# Design review: a nanobody against a calmodulin-like protein

The starting design was a 126-residue nanobody (VHH) with its CDR3 loop set into a hydrophobic surface of the target, a calmodulin-like protein from Enteropneusta (possibly a single domain of it). Every structure and change in binding described here was computed, and none was measured.

Target sequence: MGCGGSSEPPDERISEQEIYEAFRAMDIDGSGTISAEELREVVKRLGEDLTEDDIQEMVELVDENGDGEIDYGEFVKIMRS

Starting nanobody: QVQLVESGGGPVEAGGSLRLSCAASGRTAGRYKLAWFRQAPGKEREFLSVLYLAGGSTSIADSVKGRFTMSRDPAKITVYLQMNGLKPEDTAVYYCAAANPWRILLGYDSEYFDDWGQGTQVTVSS

The predicted pose of the binder on its target:
Amino acid sequence: MGCGGSSEPPDERISEQEIYEAFRAMDIDGSGTISAEELREVVKRLGEDLTEDDIQEMVELVDENGDGEIDYGEFVKIMRS
Amino acid sequence: QVQLVESGGGPVEAGGSLRLSCAASGRTAGRYKLAWFRQAPGKEREFLSVLYLAGGSTSIADSVKGRFTMSRDPAKITVYLQMNGLKPEDTAVYYCAAANPWRILLGYDSEYFDDWGQGTQVTVSS
């Protein structure tokens, strides 16, 4: 009676493994959260030309508790939205 | 959901210019990235440019850098694609698309964009 799998995949575009690996890559110092500073470094490494205002807006989009850090649950939520 | 309406396409002579518009509406339209893609007959959709609506940052594909410029109207959620020096190979259906900015960090594949307009045809004659 083992597998309680769903009859449909929850997201065809981004797998759960892909989301997890992205989070790990963005959590540069391994703190378990992504800070605005870490986001800025990721954006810089990708060669994106984002302003500090853009970065702050991205954090505010997902930071529901207002602590300035994005945890894995918040990250999964935005990647699935 | 973001709703997108493109306009401004049409016929144009080689060397000419056009400005495409994309009007965005919907609950989260002001917080999403808007992008331009194009699809020539028999080709895959090609990323052209993306603009963050909050801070106005842009990125543009190397294939059109120097000829195409993306901008916005801060009074409305409207973005533009200014196309100069048009060539027959620019003939395509041009699409506006929207995605949240976090997903775009994975790349600019069309599959990362959730909402799409119906497209506007640009035809460049020689």

Residues are numbered sequentially along each chain, not by an antibody convention. In CDR3, W102 lay among target M26, L39, M58, V62, I70, F75 and I78, with P101, L105 and L106 covering nearby nonpolar residues. The end of that loop met target R13, while CDR2 and R31 of CDR1 lay along the acidic stretch from target D49 to E57. Each mutant was built on and compared with the parent sequence, meaning the best design at that point.

## 1. Y32K

Binder Y32, in CDR1, had no stable contact with the target. Lysine left predicted binding essentially unchanged. It found no partner either, and the salt bridge from binder R31 to target E57 disappeared at no evident cost.

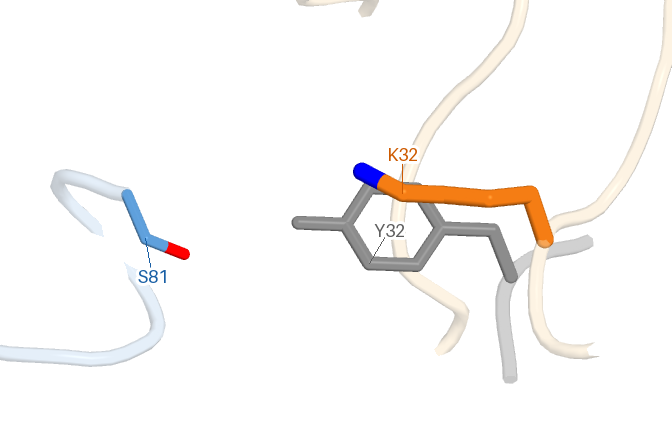
Y32K near target S81, with the old side chain in gray, the new one in orange and target residues in blue. Here and below, any dashes link polar atoms that lie close in one sampled model; some don't hold up in repeat predictions, and the text doesn't count them.

## 2. G55N

In CDR2, G55 hydrogen-bonded through its backbone to target D54. Asparagine was predicted to be tolerated. It also bonded to D54, so one polar link probably stood in for another.

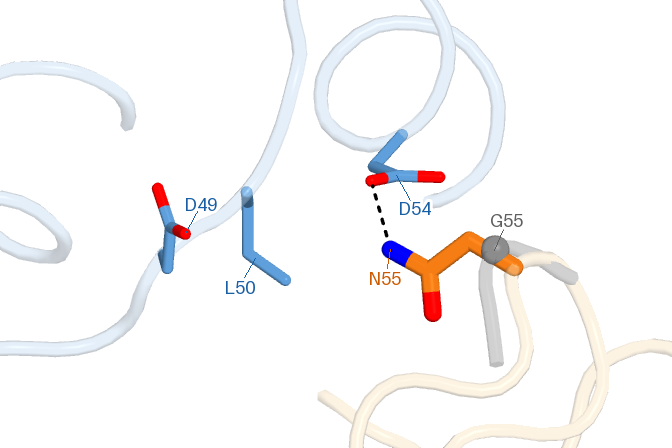
G55N with target D49, L50 and D54, the old binder overlaid on the new pose.

## 3. A54F

Binder A54, also in CDR2, rested against target E57. With phenylalanine, predicted affinity stayed about level. The ring reached target D53 as well as E57, but acidic residues presumably offer an aromatic group little. Binder F113 lost its backbone hydrogen bond to target R13.

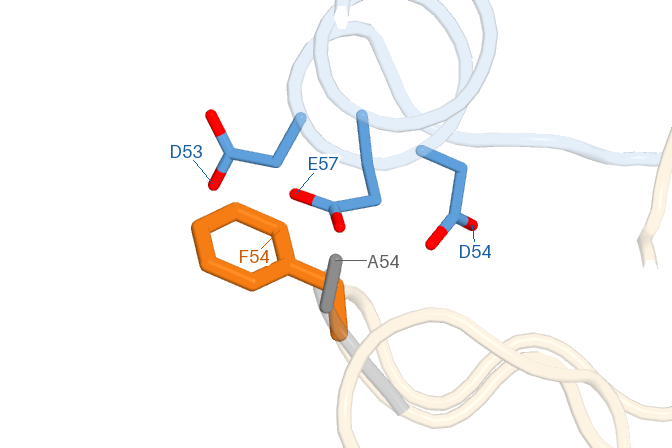
A54F beside target D53, D54 and E57.

## 4. P101R

P101, in CDR3, sat against the helical target residues M58 and L61. Predicted binding was weaker with arginine. The mutant could not be placed reliably, so its contacts are unknown, though a long charged side chain seems a poor replacement for a compact ring on this nonpolar patch.

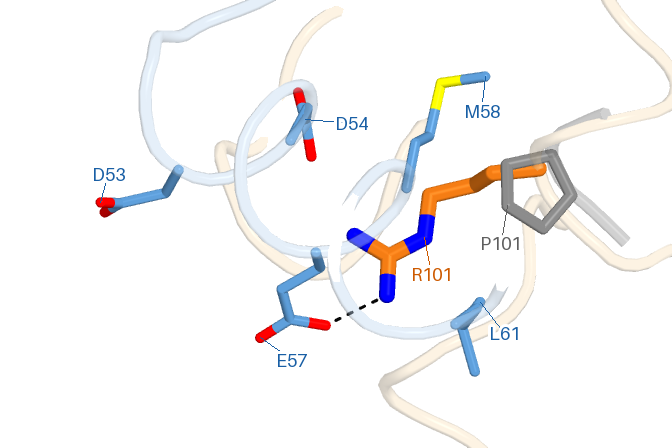
P101R with target D53, D54, E57, M58 and L61.

## 5. G55R

Arginine replaced the glycine whose backbone bonded to target D54. The modelled interface neither improved nor deteriorated. R55 formed salt bridges with target D49 and D54, but the bridge from binder R31 to target E57 was lost. Ion pairs at an interface edge often gain little because they compete with water.

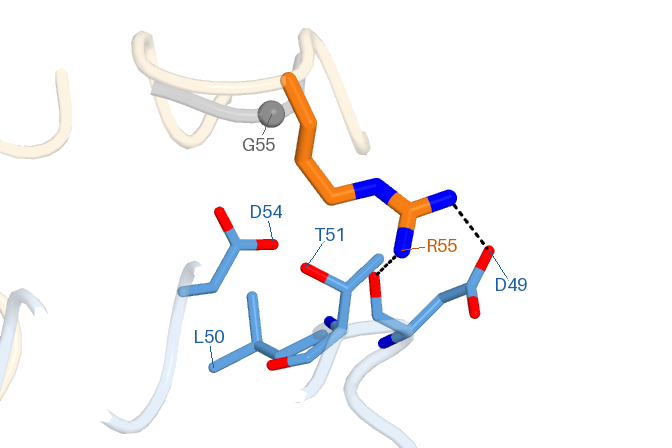
G55R with target D49, L50, T51 and D54, the old binder overlaid on the new pose.

## 6. S57R

Binder S57, in CDR2, touched target L50 and hydrogen-bonded to D54 and the backbone of D49. Predicted binding was about the same with arginine. It lay along target E48 and D49 and formed a salt bridge with E48, apparently an even trade. The backbone bond from binder F113 to target R13 was lost.

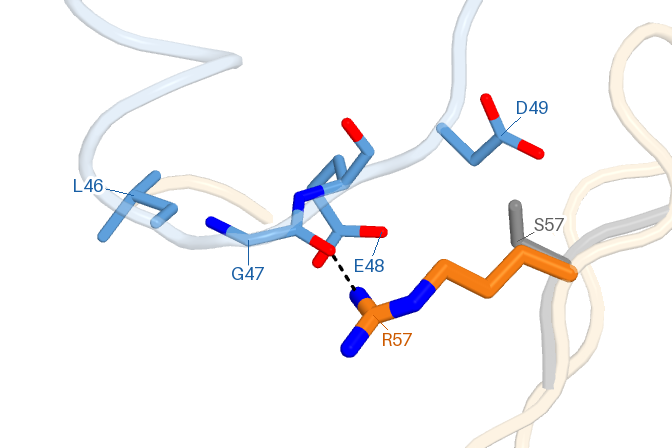
S57R with target L46, G47, E48 and D49, the old binder overlaid on the new pose.

## 7. F113D

F113, late in CDR3, met target R13 through a backbone hydrogen bond. Aspartate was predicted to be damaging, and no dependable pose emerged. Earlier mutants had shed that bond harmlessly, so the phenyl ring may instead matter for supporting the loop.

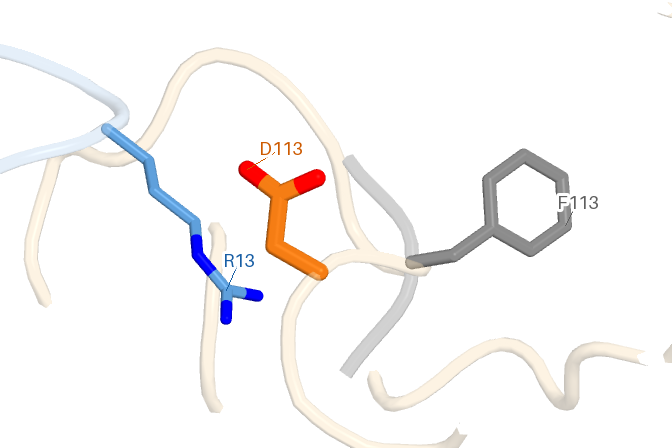
F113D near target R13, the mutant overlaid on the parent's pose.

## 8. Y32G

This edit removed the side chain of binder Y32, which had no lasting target contact. Predicted affinity was much higher, and the mutant became the parent sequence. The G32 backbone hydrogen-bonded to target E57, while binder R31 lost its salt bridge there. In CDR3, I104 gained contact with target L50, Y108 settled against E48, and L105 exchanged L46 for F75. Since lysine had not helped, the likely benefit was the room or backbone freedom that glycine provides.

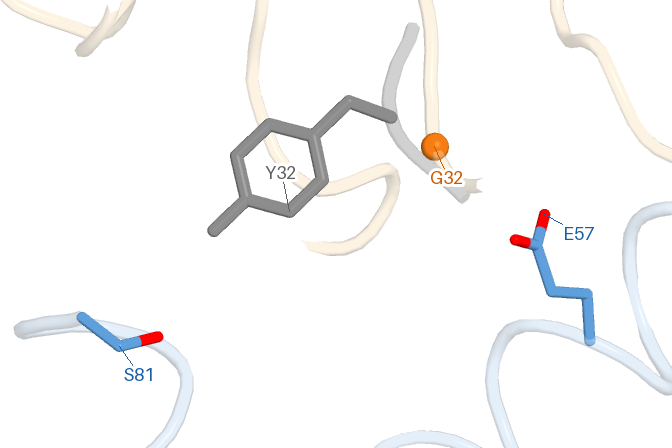
Y32G with target E57 and S81.

## 9. D114E

Binder D114, in CDR3, formed a salt bridge with target R13. Lengthening it to glutamate sharply reduced predicted binding. E114 lost the bridge and only grazed target S81. Binder R103 gained contact with target M79, but I104 left L50 and S57 lost a backbone bond to D54. The charge was the same, which suggests that reach and geometry mattered.

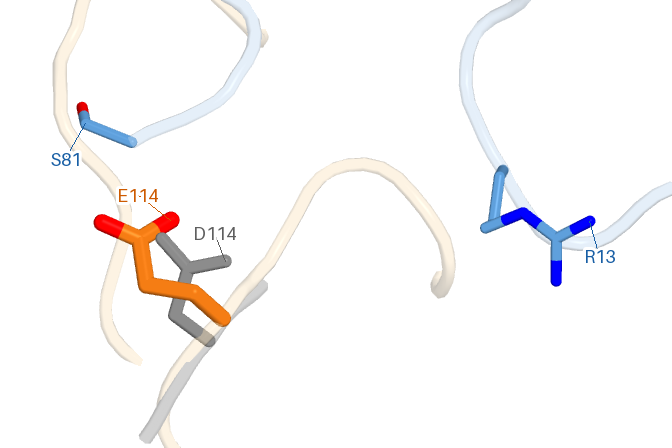
D114E with target R13 and S81.

## 10. D114W

The same aspartate, paired with target R13, was changed to tryptophan. Predicted affinity was lower. The indole touched target R13, I14, R80 and S81, and binder L105 gained L46 and M58, while S57, R103 and I104 each gave up contact. Broader coverage apparently could not replace the salt bridge.

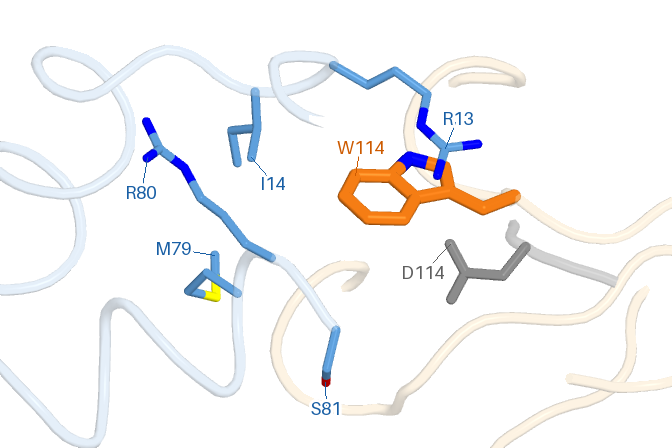
D114W among target R13, I14, M79, R80 and S81.

## 11. K33M

Binder K33, in CDR1, made no persistent contact with the target. Methionine was predicted to be advantageous and was carried forward with Y32G in the new parent sequence. M33 had no steady partner either, so contacts do not explain the gain. Better packing within the nanobody is one possibility.

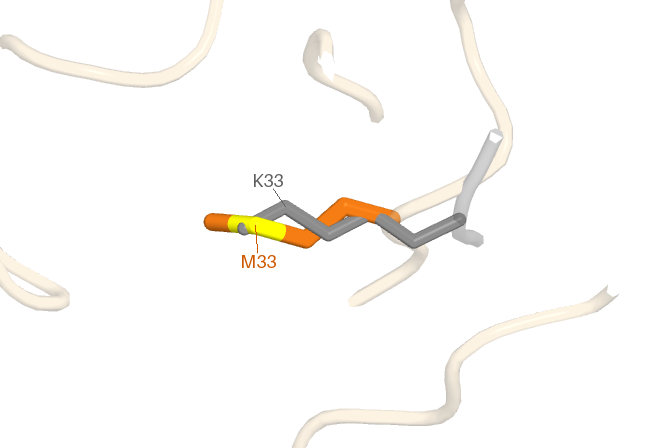
K33M, with no target residue close enough to be drawn.

## 12. S57H

In this parent, binder S57 touched target L50 and hydrogen-bonded to D54 and the backbones of D49 and T51. Histidine left predicted binding much as it was. It kept L50 and the D49 backbone bond and added a hydrogen bond to E48. As with arginine, new polar contacts seemed to offset those lost.

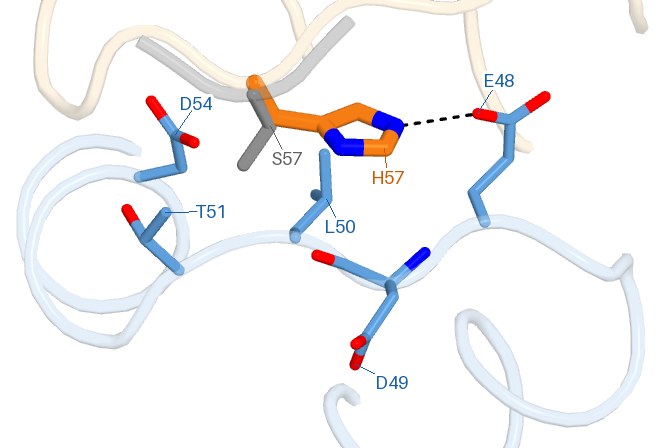
S57H with target E48, D49, L50, T51 and D54.

## 13. G55F

Phenylalanine took the place of binder G55, with its backbone bond to target D54. The modelled interface deteriorated badly. F55 leaned on target D53 without that bond, binder S57 and I104 both lost target L50, and S57 lost its bond to T51. A bulky group unable to hydrogen-bond probably displaced CDR2.

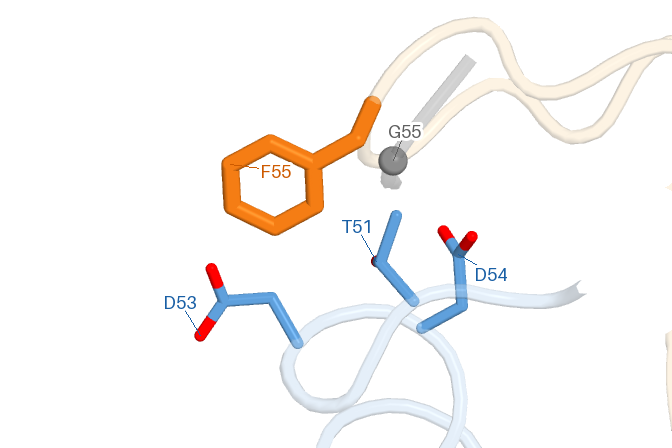
G55F with target T51, D53 and D54.

## 14. P101W

Binder P101, against target M58 and L61, became tryptophan. Predicted binding was far weaker. W101 kept both neighbors and added E57, and binder S59 bonded to target E48. However, binder I104 lost target V43 and E111 lost its backbone bond to R13. Together with the arginine result, this suggests that proline's small size or rigidity helps seat CDR3.

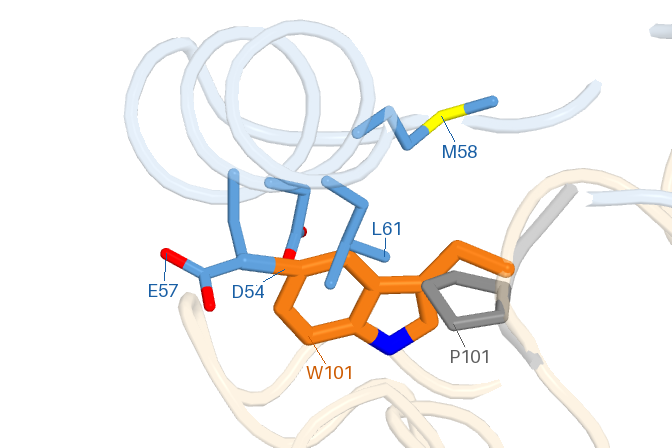
P101W with target D54, E57, M58 and L61.

## 15. A54T

Threonine replaced binder A54 beside target E57. The edit was predicted to be tolerated, with no gain. T54 hydrogen-bonded to E57 and touched D53, while binder I104 lost target V43. As with phenylalanine, extra contact on this face of the helix seemed worth little.

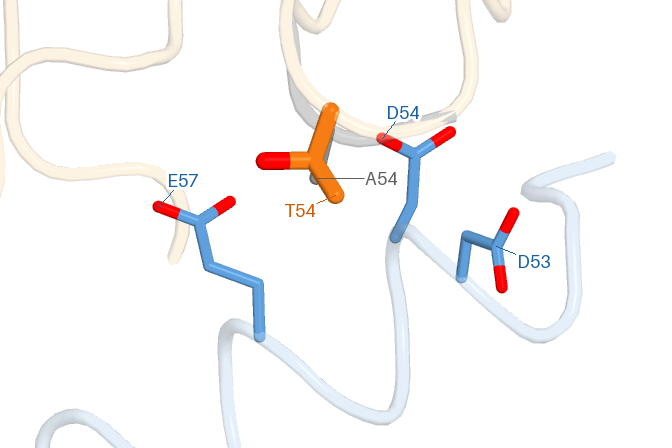
A54T beside target D53, D54 and E57.

## 16. G55L

Binder G55, bonded through its backbone to target D54, was changed to leucine. Predicted affinity was much lower. L55 touched target T51 and D53, and binder S57 again lost L50 and T51. New hydrogen bonds from binder S59 to target E48 and from N100 to S81 did not compensate. Both tolerated replacements had kept a polar link to D54, which may explain the difference, although they were tested on an earlier parent.

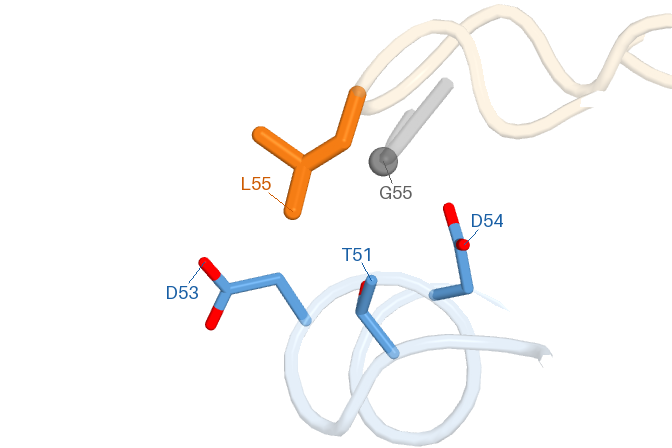
G55L with target T51, D53 and D54.

## 17. L105I

L105, in CDR3, lay against target M26 and F75. Its isomer isoleucine made no real difference to predicted binding. I105 kept M26 but not F75, while binder I104 lost target V43 and S59 gained a bond to E48. Similar hydrophobic bulk was probably enough here.

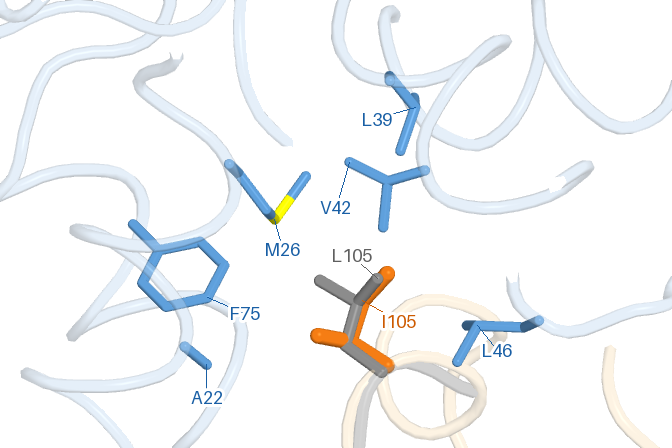
L105I among target A22, M26, L39, V42, L46 and F75.

## 18. Y52P

Binder Y52, in CDR2, covered target L50. Proline was predicted to be severely damaging. It still touched L50, but binder A54 shifted from target E57 to D54, G55 lost its bond to D54, and S57 moved off L50 toward D49. Proline's constrained backbone likely reshaped the loop.

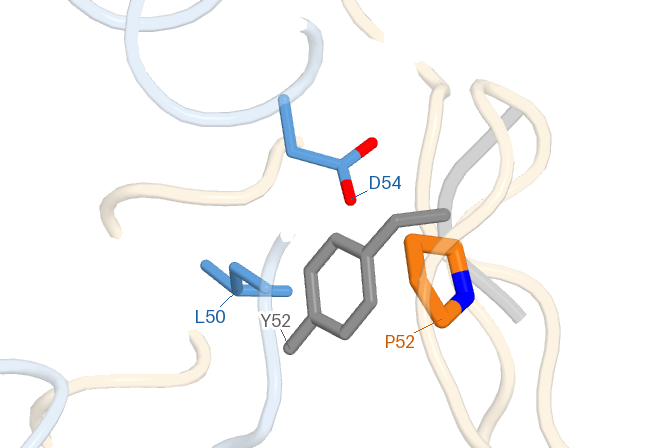
Y52P with target L50 and D54.

## 19. N100Q

N100, in CDR3, touched target I78 and hydrogen-bonded to its backbone. With glutamine, predicted binding was reduced. Q100 kept both interactions, but binder R103 and Y112 lost target I14, and R103 lost its bond to the M79 backbone. The extra methylene may have nudged the rest of the loop out of position.

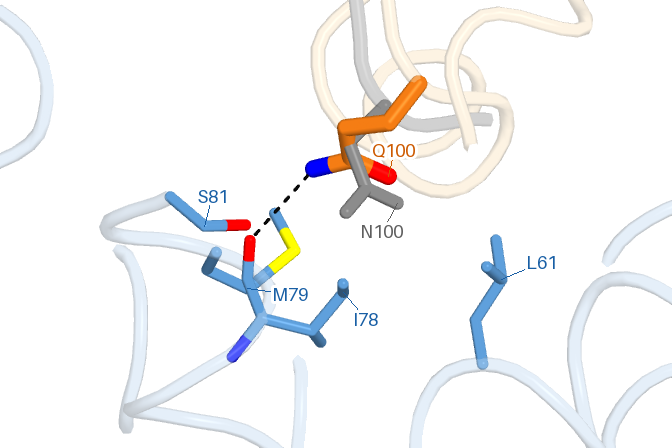
N100Q with target L61, I78, M79 and S81.

## The final design and what the target wants

The best design was Y32G/K33M, with a confidently modelled interface and much stronger predicted binding than the start.

Final nanobody: QVQLVESGGGPVEAGGSLRLSCAASGRTAGRGMLAWFRQAPGKEREFLSVLYLAGGSTSIADSVKGRFTMSRDPAKITVYLQMNGLKPEDTAVYYCAAANPWRILLGYDSEYFDDWGQGTQVTVSS

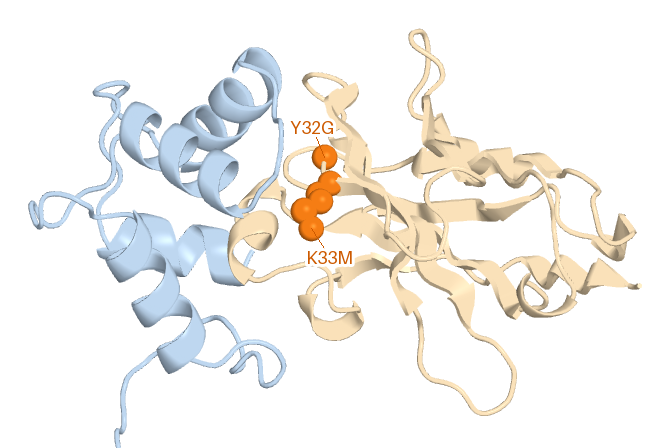
The final complex, with the target in pale blue, the binder in pale orange and the changed side chains as orange spheres.

The predictions favor a hydrophobic CDR3 core. Binder W102 filled the main pocket, I104 met target V43 and L50, L105 met M26 and F75, and L106 met I14 and M79. Of these, only L105 was edited, and it accepted isoleucine, so the roles of the others are inferred from contacts. Around that core, the predictions favor proline at 101, the short amide of N100 at target I78, phenylalanine at 113, and aspartate at 114 to pair with target R13.

In CDR1, they favor glycine at 32 and methionine at 33. Both probably act indirectly, since neither held a steady target contact in the final model. In CDR2, they favor keeping Y52 over target L50 and either glycine or a polar partner for target D54 at 55. Positions 54 and 57 were permissive, but adding positive charge toward the acidic stretch brought no predicted gain. The edits to avoid are large nonpolar groups at 55, proline at 52, aspartate at 113, and longer side chains at 100, 101 or 114, even when they look conservative or touch more of the target.